# Side-chain swaps in an antibody Fv against 2-keto-4-pentenoate hydratase

The target was 2-keto-4-pentenoate hydratase from *Bradyrhizobium*.

Target sequence: MCHISACRHLCLRQCSPIPEVEYQARLGADLPPRAEPYTVQEVGDAVASLHPGIELAECRFVHDAAFPPMPAILADGAGSGSIVLGEAIADWRSRDIANQDVVLNCNGALRRRGSAAEAIDHPLVPLTWLANELSRTGIGLRAGQTVSTGTLTGMLRPKAGETYVADFGPLGNVSATYA

Starting Fv, numbered sequentially along each chain: VH: QVQLVQSGAEVKKPGSSVKVSCKASGYIFKLHALHWVRQAPGQGLEWIGYIIAAFGTTEYNQKFKDKATITADESTNTAYMELSSLRSEDTAVYYCARLDDGGRYWGQGTLVTVSS VL: DIQMTQSPSTLSASVGDRVTITCSASSSNNYIHWYQQKPGKAPKLLIYTVSNLASGVPARFSGSGSGTEFTLTISSLQPDDFATYYCHQSYKYPLTFGQGTKVEVK

Predicted structure:
């Protein structure tokens, strides 16, 4: 583990993008700053589509006592070219998203598993938290943004040549290959 | 910490209806599908359907779509299943379940007996 | 619909025996779970997603398999293990269960 303040550049050189298997939420309506907290219902109504995804998380921030809060990390992933986005989950509001087991295979072999229920409760939970954090800071969320809702399978260190397939069962799949 | 507590046993006459309740606690009820599963005496388990209260969406096993109606009340964190036009073959224990990671949380079951 | 077929339907065994129960799925998937059920009780999860031991379940239980063939194994049967066992698939609706395997005292 790198010491953040002393080895900032070394950590960036030694960090490989971490494959984070997660749901990605694309907003179809604005969630601007406001005085009343957003409810999970209101945030859910603002989501146009939900997607399986692999975020190739980079160490883009200095890890020190002032490490950025979770909203900044989630928002950074929304505009990144480091996201592999699967097809929109058909009828996502009618699907038992939380209960869906997700399996991460590496070169055909099971490496990890997870579910929203275990990691984040439901994708709307961290999204609602983010909407309220950004409302409090005066930033808000906007239609068209894609938001990462948190890793389902934890973090692992990839190696060159590995192919990861995130299998969301009937909800779809996505894959990424490390060169 | 997750708990699912069901209403008590019911004895019904053929042709009537029954409404079984399942009160949830320890989690965000409206975001998680609440499933119903039945088990006839001496038989295996049959999935009936689920509801996601936040969106009012339901999914039913085709076998039960004309027998069962699943609803929910978000204000009381309670799911309901109504069985209509009861017949003796509807005699079973009815479970509610949250099928997180393959069915981790189950209610205690509600015996519905239809006496002819 | 994915049919789940268990074998055997009934198994007579003694304490200390190695017990193996098999489950065949009519189409390939890796979303297979195993439950234990005792009379008058709700099902209890033992194994999820083929081979993962559920919290609080003794290590003598294990799951294996792939594709369409899956196995629940009890390495050394204990008195508490006499029960009915069900496999379950959560890949495709309608969700389905095997017909059950009753493990009873020899």
């Amino acid at each position: 583990m790198c010491h953040i303040s002393a080895c900032r550049h070394l950590c960036l050189r030694q960090c490989s993008p971490i494959p984070e298997v997660e749901y990605q939420a694309r907003l179809g309506a604005d969630l601007p700053p406001r005085a009343e907290p957003y409810t999970v219902q209101e945030v859910g109504d603002a989501v146009a589509s939900l997607h399986p995804g692999i975020e190739l998380a980079e160490c883009r921030f200095v890890h020190d006592a002032a490490f950025p809060p979770m909203p900044a990390i989630l928002a950074d992933g929304a505009g990144s070219g480091s996201i592999v986005l699967g097809e929109a989950i058909a009828d996502w509001r009618s699907r038992d998203i939380a209960n869906q087991d997700v399996v991460l295979n590496c070169n055909g072999a099971l490496r990890r598993r997870g579910s929203a229920a275990e990691a984040i409760d439901h994708p709307l939970v961290p999204l609602t938290w983010l909407a309220n954090e950004l409302s409090r800071t005066g930033i808000g969320l906007r239609a068209g943004q894609t938001v990462s809702t948190g890793t389902l399978t934890g973090m692992l260190r990839p190696k060159a040549g590995e192919t990861y397939v995130a299998d969301f069962g009937p909800l779809g799949n996505v894959s990424a290959t490390y060169a | 910490q997750v708990q699912l507590v069901q209403s008590g046993a019911e004895v019904k006459k053929p042709g009537s209806s029954v409404k079984v309740s399942c009160k949830a606690s320890g989690y965000i009820f409206k975001l998680h599908a609440l499933h119903w599963v039945r088990q006839a005496p001496g038989q295996g388990l049959e999935w009936i359907g689920y509801i996601i209260a936040a969106f009012g969406t339901t999914e039913y096993n085709q076998k039960f779509k004309d027998k069962a109606t699943i609803t929910a009340d978000e204000s009381t964190n309670t799911a309901y299943m109504e069985l209509s036009s009861l017949r003796s073959e509807d005699t079973a224990v009815y479970y509610c379940a949250r099928l997180d990671d393959g069915g981790r949380y189950w209610g205690q079951g509600t015996l519905v007996t239809v006496s002819s | 619909d994915i049919q789940m077929t268990q074998s055997p339907s009934t198994l007579s065994a003694s304490v200390g025996d190695r017990v193996t129960i098999t489950c065949s799925a009519s189409s390939s998937n890796n979303y297979i779970h195993w439950y234990q059920q005792k009379p008058g009780k709700a099902p209890k999860l033992l194994i999820y997603t083929v081979s993962n031991l559920a919290s609080g379940v003794p290590a003598r239980f294990s799951g294996s398999g792939s594709g369409t063939e899956f196995t629940l194994t009890i390495s050394s049967l204990q008195p508490d293990d006499f029960a009915t066992y069900y496999c379950h698939q959560s890949y495709k609706y309608p969700l389905t269960f095997g017909q059950g395997t009753k493990v009873e005292v020899k």

All structures and rankings were computed rather than measured, so each change in binding reflects how a prediction judged that variant's interface.

## Heavy I52D

With heavy I52D, the design ranked far worse than the starting Fv. Heavy I52, in CDR-H2, had rested against target S94 and R95, where a helix gives way to a loop. The aspartate variant could not be placed reliably on the target, so its contacts were unknown. Putting a charge where a nonpolar side chain had fitted was probably costly, even beside an arginine. The starting Fv remained the incumbent, the best design so far.

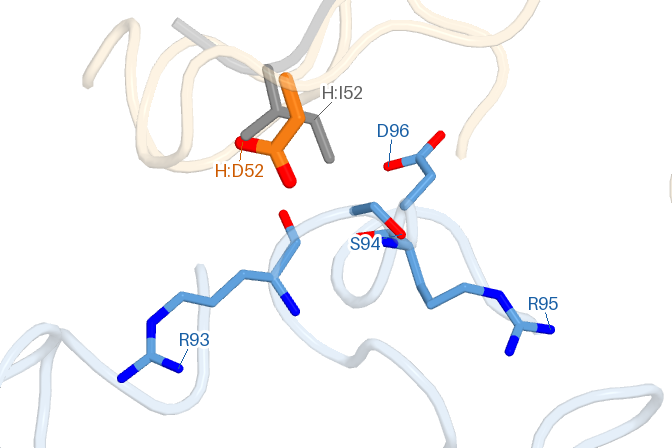
Heavy I52D laid onto the earlier design's pose near target R93, S94, R95 and D96, with the old side chain gray, the new one orange and target residues blue. Throughout, dashed lines are the polar contacts of just the one model drawn; the description keeps to bonds found in a majority of the models.

## Heavy D101S

The heavy D101S design ranked higher and became the incumbent. The CDR-H3 aspartate had formed a salt bridge with target R113, but it also lay close to two like charges, target D101 and E118. Serine gave up the bridge and hydrogen-bonded to target D101 and the backbone of target N99. Relief from repulsion, together with a small hydroxyl side chain able to donate to a carboxylate, plausibly outweighed the lost ion pair.

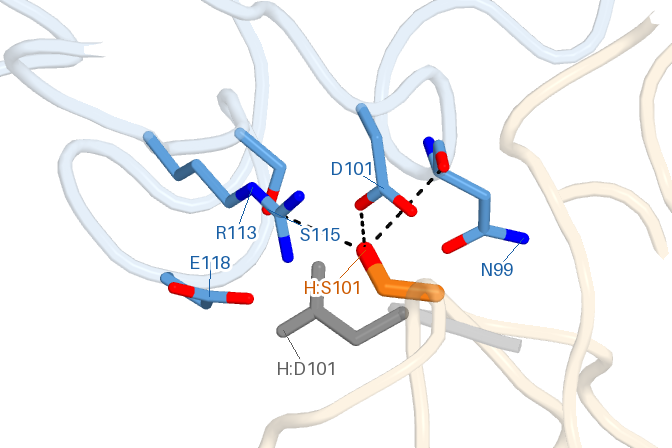
Heavy D101S with target N99, D101, R113, S115 and E118.

## Heavy S101T

Heavy S101T ranked lower than the incumbent, and serine was kept. Threonine exchanged the serine's hydrogen bonds to target N99 and D101 for bonds to target R113, S115 and E118, while heavy H32 and D100 picked up contacts elsewhere. These changes did not obviously explain the drop. The extra methyl group may have steered the hydroxyl away from better partners, in which case neutrality alone was not enough here.

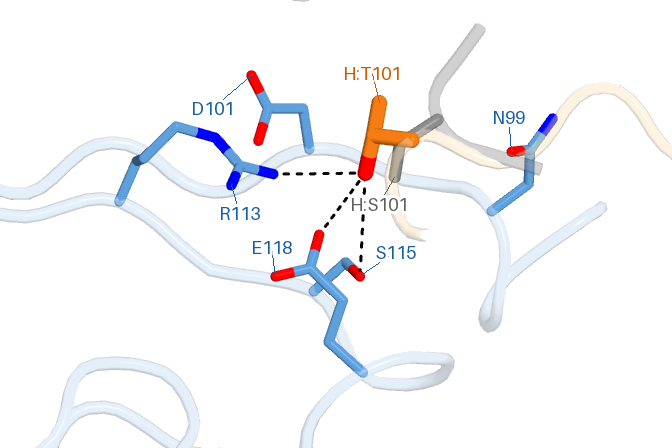
Heavy S101T with target N99, D101, R113, S115 and E118.

## Heavy I52N

Swapping in heavy I52N gave a design that ranked far lower, leaving the incumbent unchanged. The isoleucine's packing against target S94 and R95 gave way to a complex with no dependable binding orientation. Because asparagine is uncharged, charge alone was unlikely to account for the earlier aspartate result. Both swaps had removed a branched, nonpolar surface.

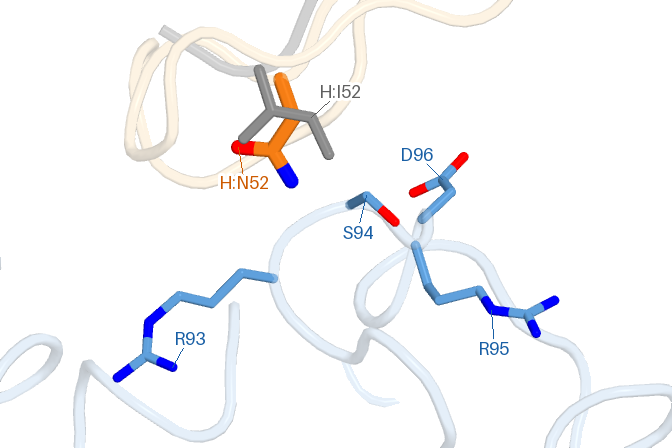
Heavy I52N with target R93, S94, R95 and D96.

## Light S90R

Light S90R ranked far higher and was carried forward alongside heavy D101S. The serine, in CDR-L3, had made no consistent contact with the target. Arginine reached toward target N99, Q100, D101 and P170 but only grazed them, too little to explain so large a gain. A long, positive side chain may have complemented the acidic loop around target D101.

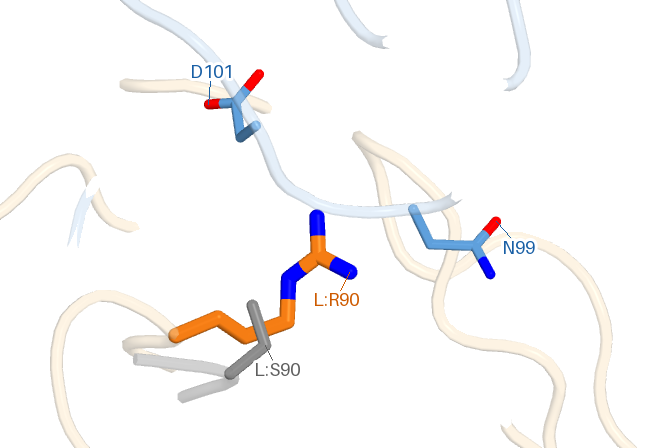
Light S90R with target N99 and D101.

## Light R90Y

The design carrying light R90Y ranked far worse, so arginine stayed. Tyrosine formed a hydrogen bond to target D96 in place of the arginine's glancing contacts around target N99 and D101. That bond evidently did not compensate, which suggested that positive charge or flexibility mattered more than simply reaching the target.

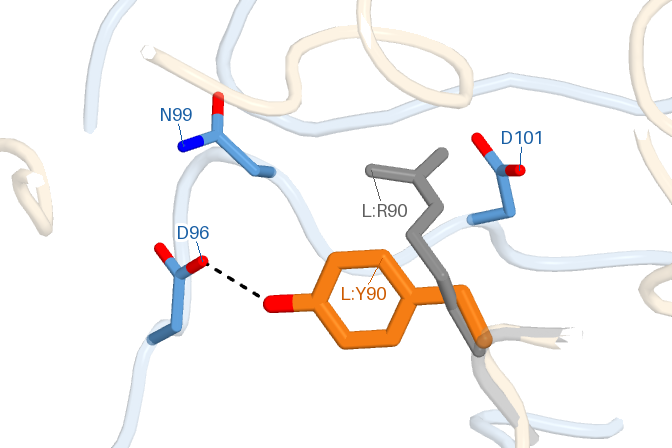
Light R90Y with target D96, N99 and D101.

## Heavy I52W

Heavy I52W ranked far below the incumbent and was dropped. Whereas isoleucine had fitted against target S94 and R95, the tryptophan variant yielded no trustworthy arrangement of the complex. Tryptophan is largely nonpolar but much bulkier. Taken with aspartate and asparagine, it suggested that the site required both hydrophobic character and a compact shape.

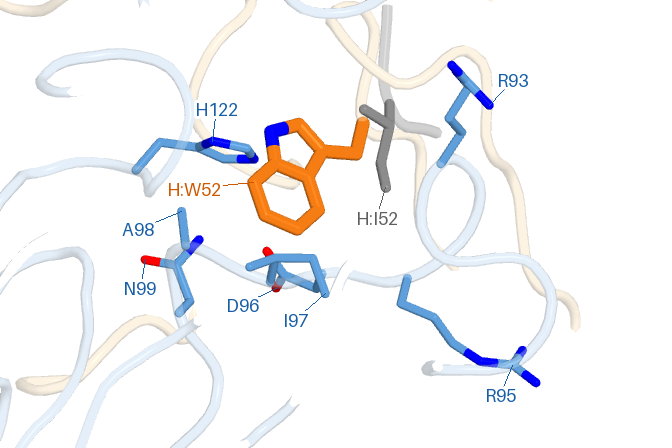
Heavy I52W laid onto the earlier design's pose, with target R93, R95, D96, I97, A98, N99 and H122.

## Heavy A54L

Adding heavy A54L produced a design that ranked better and took over as the incumbent. The CDR-H2 alanine had engaged Q41, on a target helix, through a backbone hydrogen bond. Leucine preserved that bond and laid its side chain against the same glutamine. Neighboring heavy F55 gained contact with target G44 and lost it with target L124. The improvement probably came from covering helix surface that alanine was too short to reach.

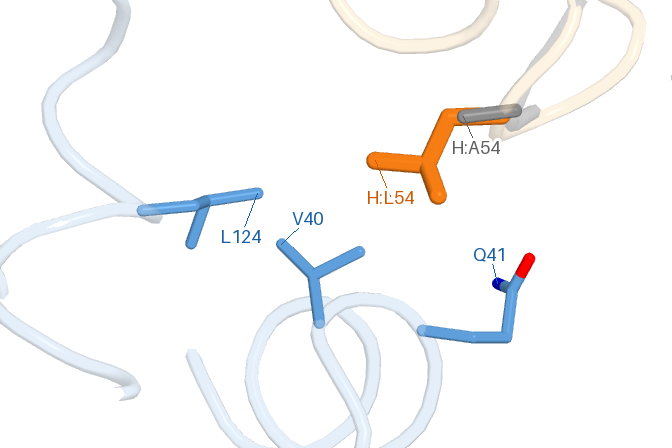
Heavy A54L with target V40, Q41 and L124.

## Light Y31I

Light Y31I ranked about level with the incumbent and was not adopted. The CDR-L1 tyrosine had lain against the target strand residues V103 and D167, hydrogen-bonding to the latter. Isoleucine kept the contact with target V103 and traded target D167 for target D101. Elsewhere, heavy L31 gained target L124 and heavy H32 lost target A117. Nonpolar contact appeared sufficient here, without the ring or its hydroxyl.

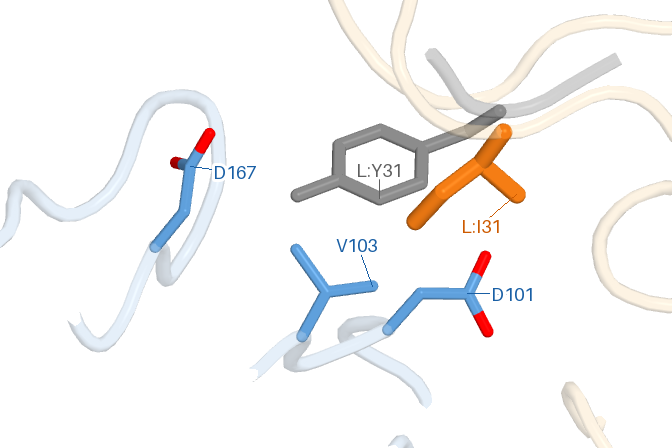
Light Y31I with target D101, V103 and D167.

## Light R90K

The ranking hardly moved with light R90K, and arginine was retained. In the model of the current incumbent, light R90 made a hydrogen bond to the backbone of target N99 and a salt bridge with target D101. Lysine kept only the backbone bond, while light Y31 added contacts with target D101 and G169. Since serine and tyrosine had both ranked far below arginine, a long cationic side chain seemed more important than that particular bridge.

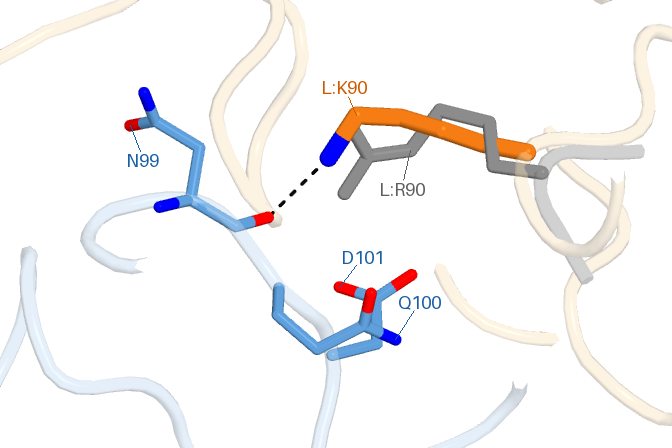
Light R90K with target N99, Q100 and D101.

## Light Y93R

Light Y93R ranked neither higher nor lower to any clear degree, and the incumbent stood. The CDR-L3 tyrosine had touched P170 in a target loop. Arginine lost that contact and brought a like charge near target R95. Light Y91 took up contact with target P170, light N52 and heavy L31 also gained contacts, and heavy H32 lost some. These shifts may have offset any penalty.

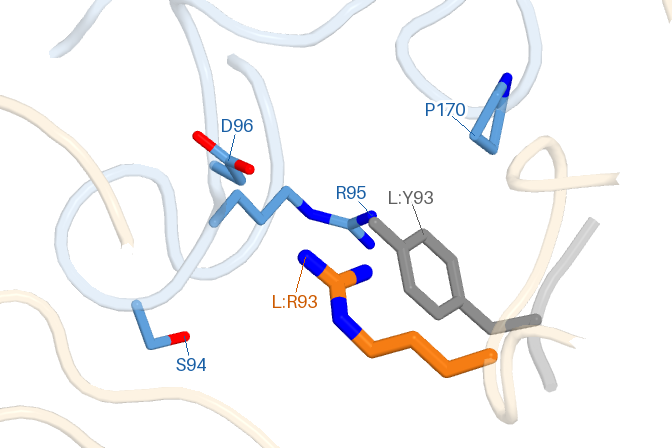
Light Y93R with target S94, R95, D96 and P170.

## Heavy T57S

With heavy T57S the design ranked much the same, and threonine was kept. Both CDR-H2 residues hydrogen-bonded to the backbone of target R93 and touched target S94. Serine lost the packing against target R93, while heavy Y50 moved into contact with target S94. The methyl group thus appeared dispensable when the hydrogen bond survived.

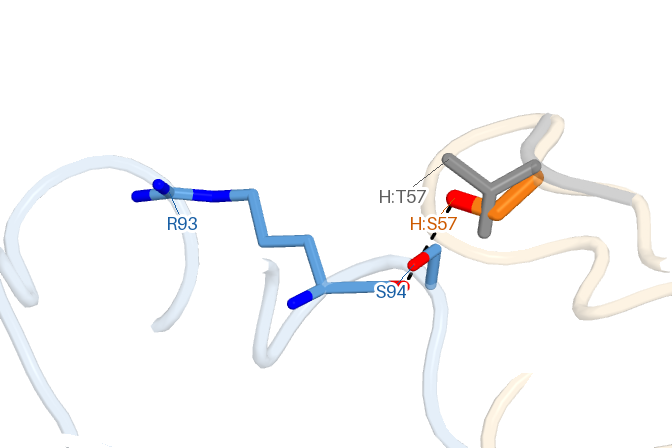
Heavy T57S with target R93 and S94.

## Light Y93M

Light Y93M ranked on a par with the incumbent and did not replace it. Methionine gave up the tyrosine's contact with target P170 and found no lasting partner. Like the arginine swap, this implied that the position contributed little to predicted binding.

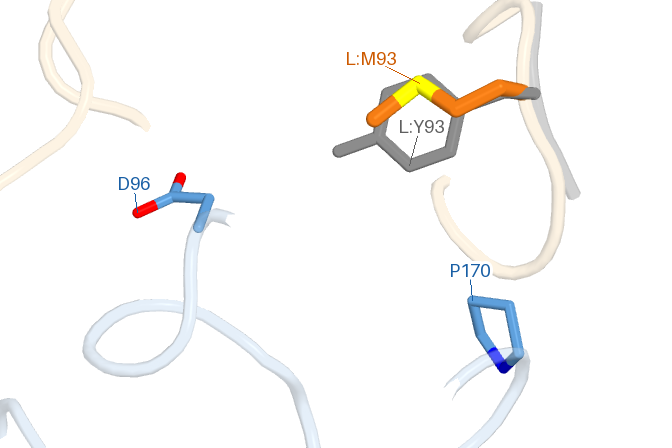
Light Y93M with target D96 and P170.

## Light H33Y

The light H33Y design ranked about equally, so histidine remained. At this CDR-L1 position, both side chains hydrogen-bonded to target D101. Heavy Y50 and light Y31 gained contacts, whereas heavy L31, heavy H32 and light T49 lost some. Either polar ring seemed able to serve the carboxylate.

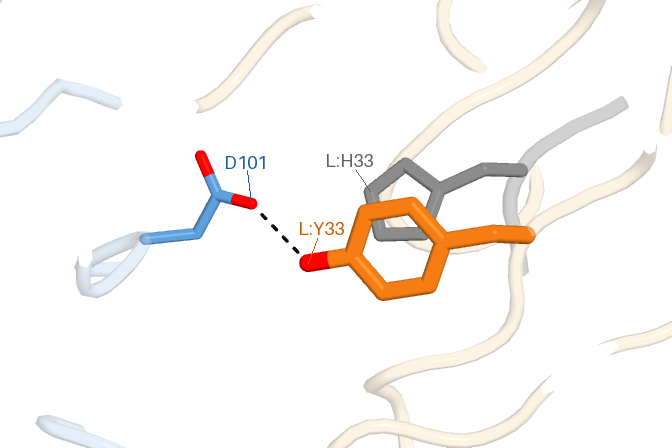
Light H33Y with target D101.

## Heavy L54I

Heavy L54I left the ranking essentially unchanged and was not carried forward. Isoleucine retained the leucine's backbone bond and packing with target Q41 and also reached target V40, while light Y31 gained contacts with target N105 and L110. The extra contacts brought no clear benefit, suggesting that either branched aliphatic side chain covered the helix adequately.

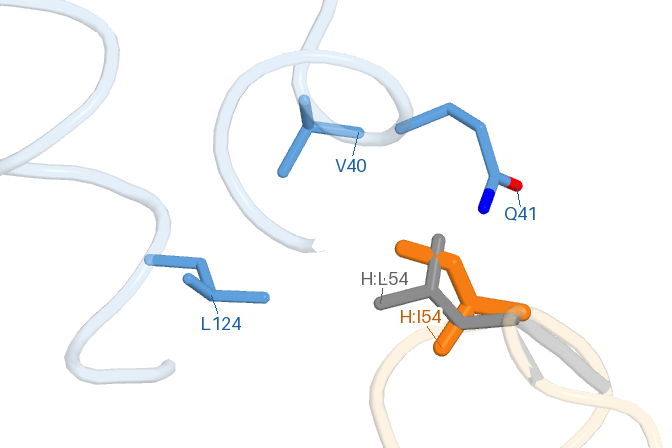
Heavy L54I with target V40, Q41 and L124.

## Final design

The best design combined heavy D101S, heavy A54L and light S90R. It ranked far higher than the starting Fv, and its interface was predicted with confidence.

Final Fv: VH: QVQLVQSGAEVKKPGSSVKVSCKASGYIFKLHALHWVRQAPGQGLEWIGYIIALFGTTEYNQKFKDKATITADESTNTAYMELSSLRSEDTAVYYCARLDSGGRYWGQGTLVTVSS VL: DIQMTQSPSTLSASVGDRVTITCSASSSNNYIHWYQQKPGKAPKLLIYTVSNLASGVPARFSGSGSGTEFTLTISSLQPDDFATYYCHQRYKYPLTFGQGTKVEVK

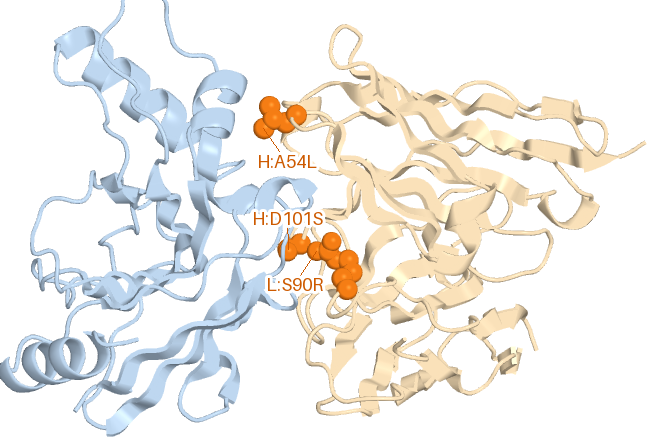
The whole final complex, with the target pale blue, the binder pale orange and side chains that differ from the start as orange spheres.

## What the predictions favor

The modelled interface centered on the target stretch from W92 to D101. Against target S94 and R95, the predictions favored the compact, nonpolar isoleucine at heavy 52. Around target N99 and D101, they favored arginine or lysine at light 90, serine at heavy 101 and a hydrogen-bonding ring at light 33. Against the target Q41 helix, leucine or isoleucine suited heavy 54.

Heavy H32, H35 and F55 also anchored the model, at target D121, D96 and W92 respectively, but were never varied. Light 31 and 93 and heavy 57 tolerated the swaps tried. The choices to avoid, by these predictions, were polar or bulky residues at heavy 52, serine or tyrosine at light 90, and threonine at heavy 101 or an aspartate there facing the target's own carboxylates.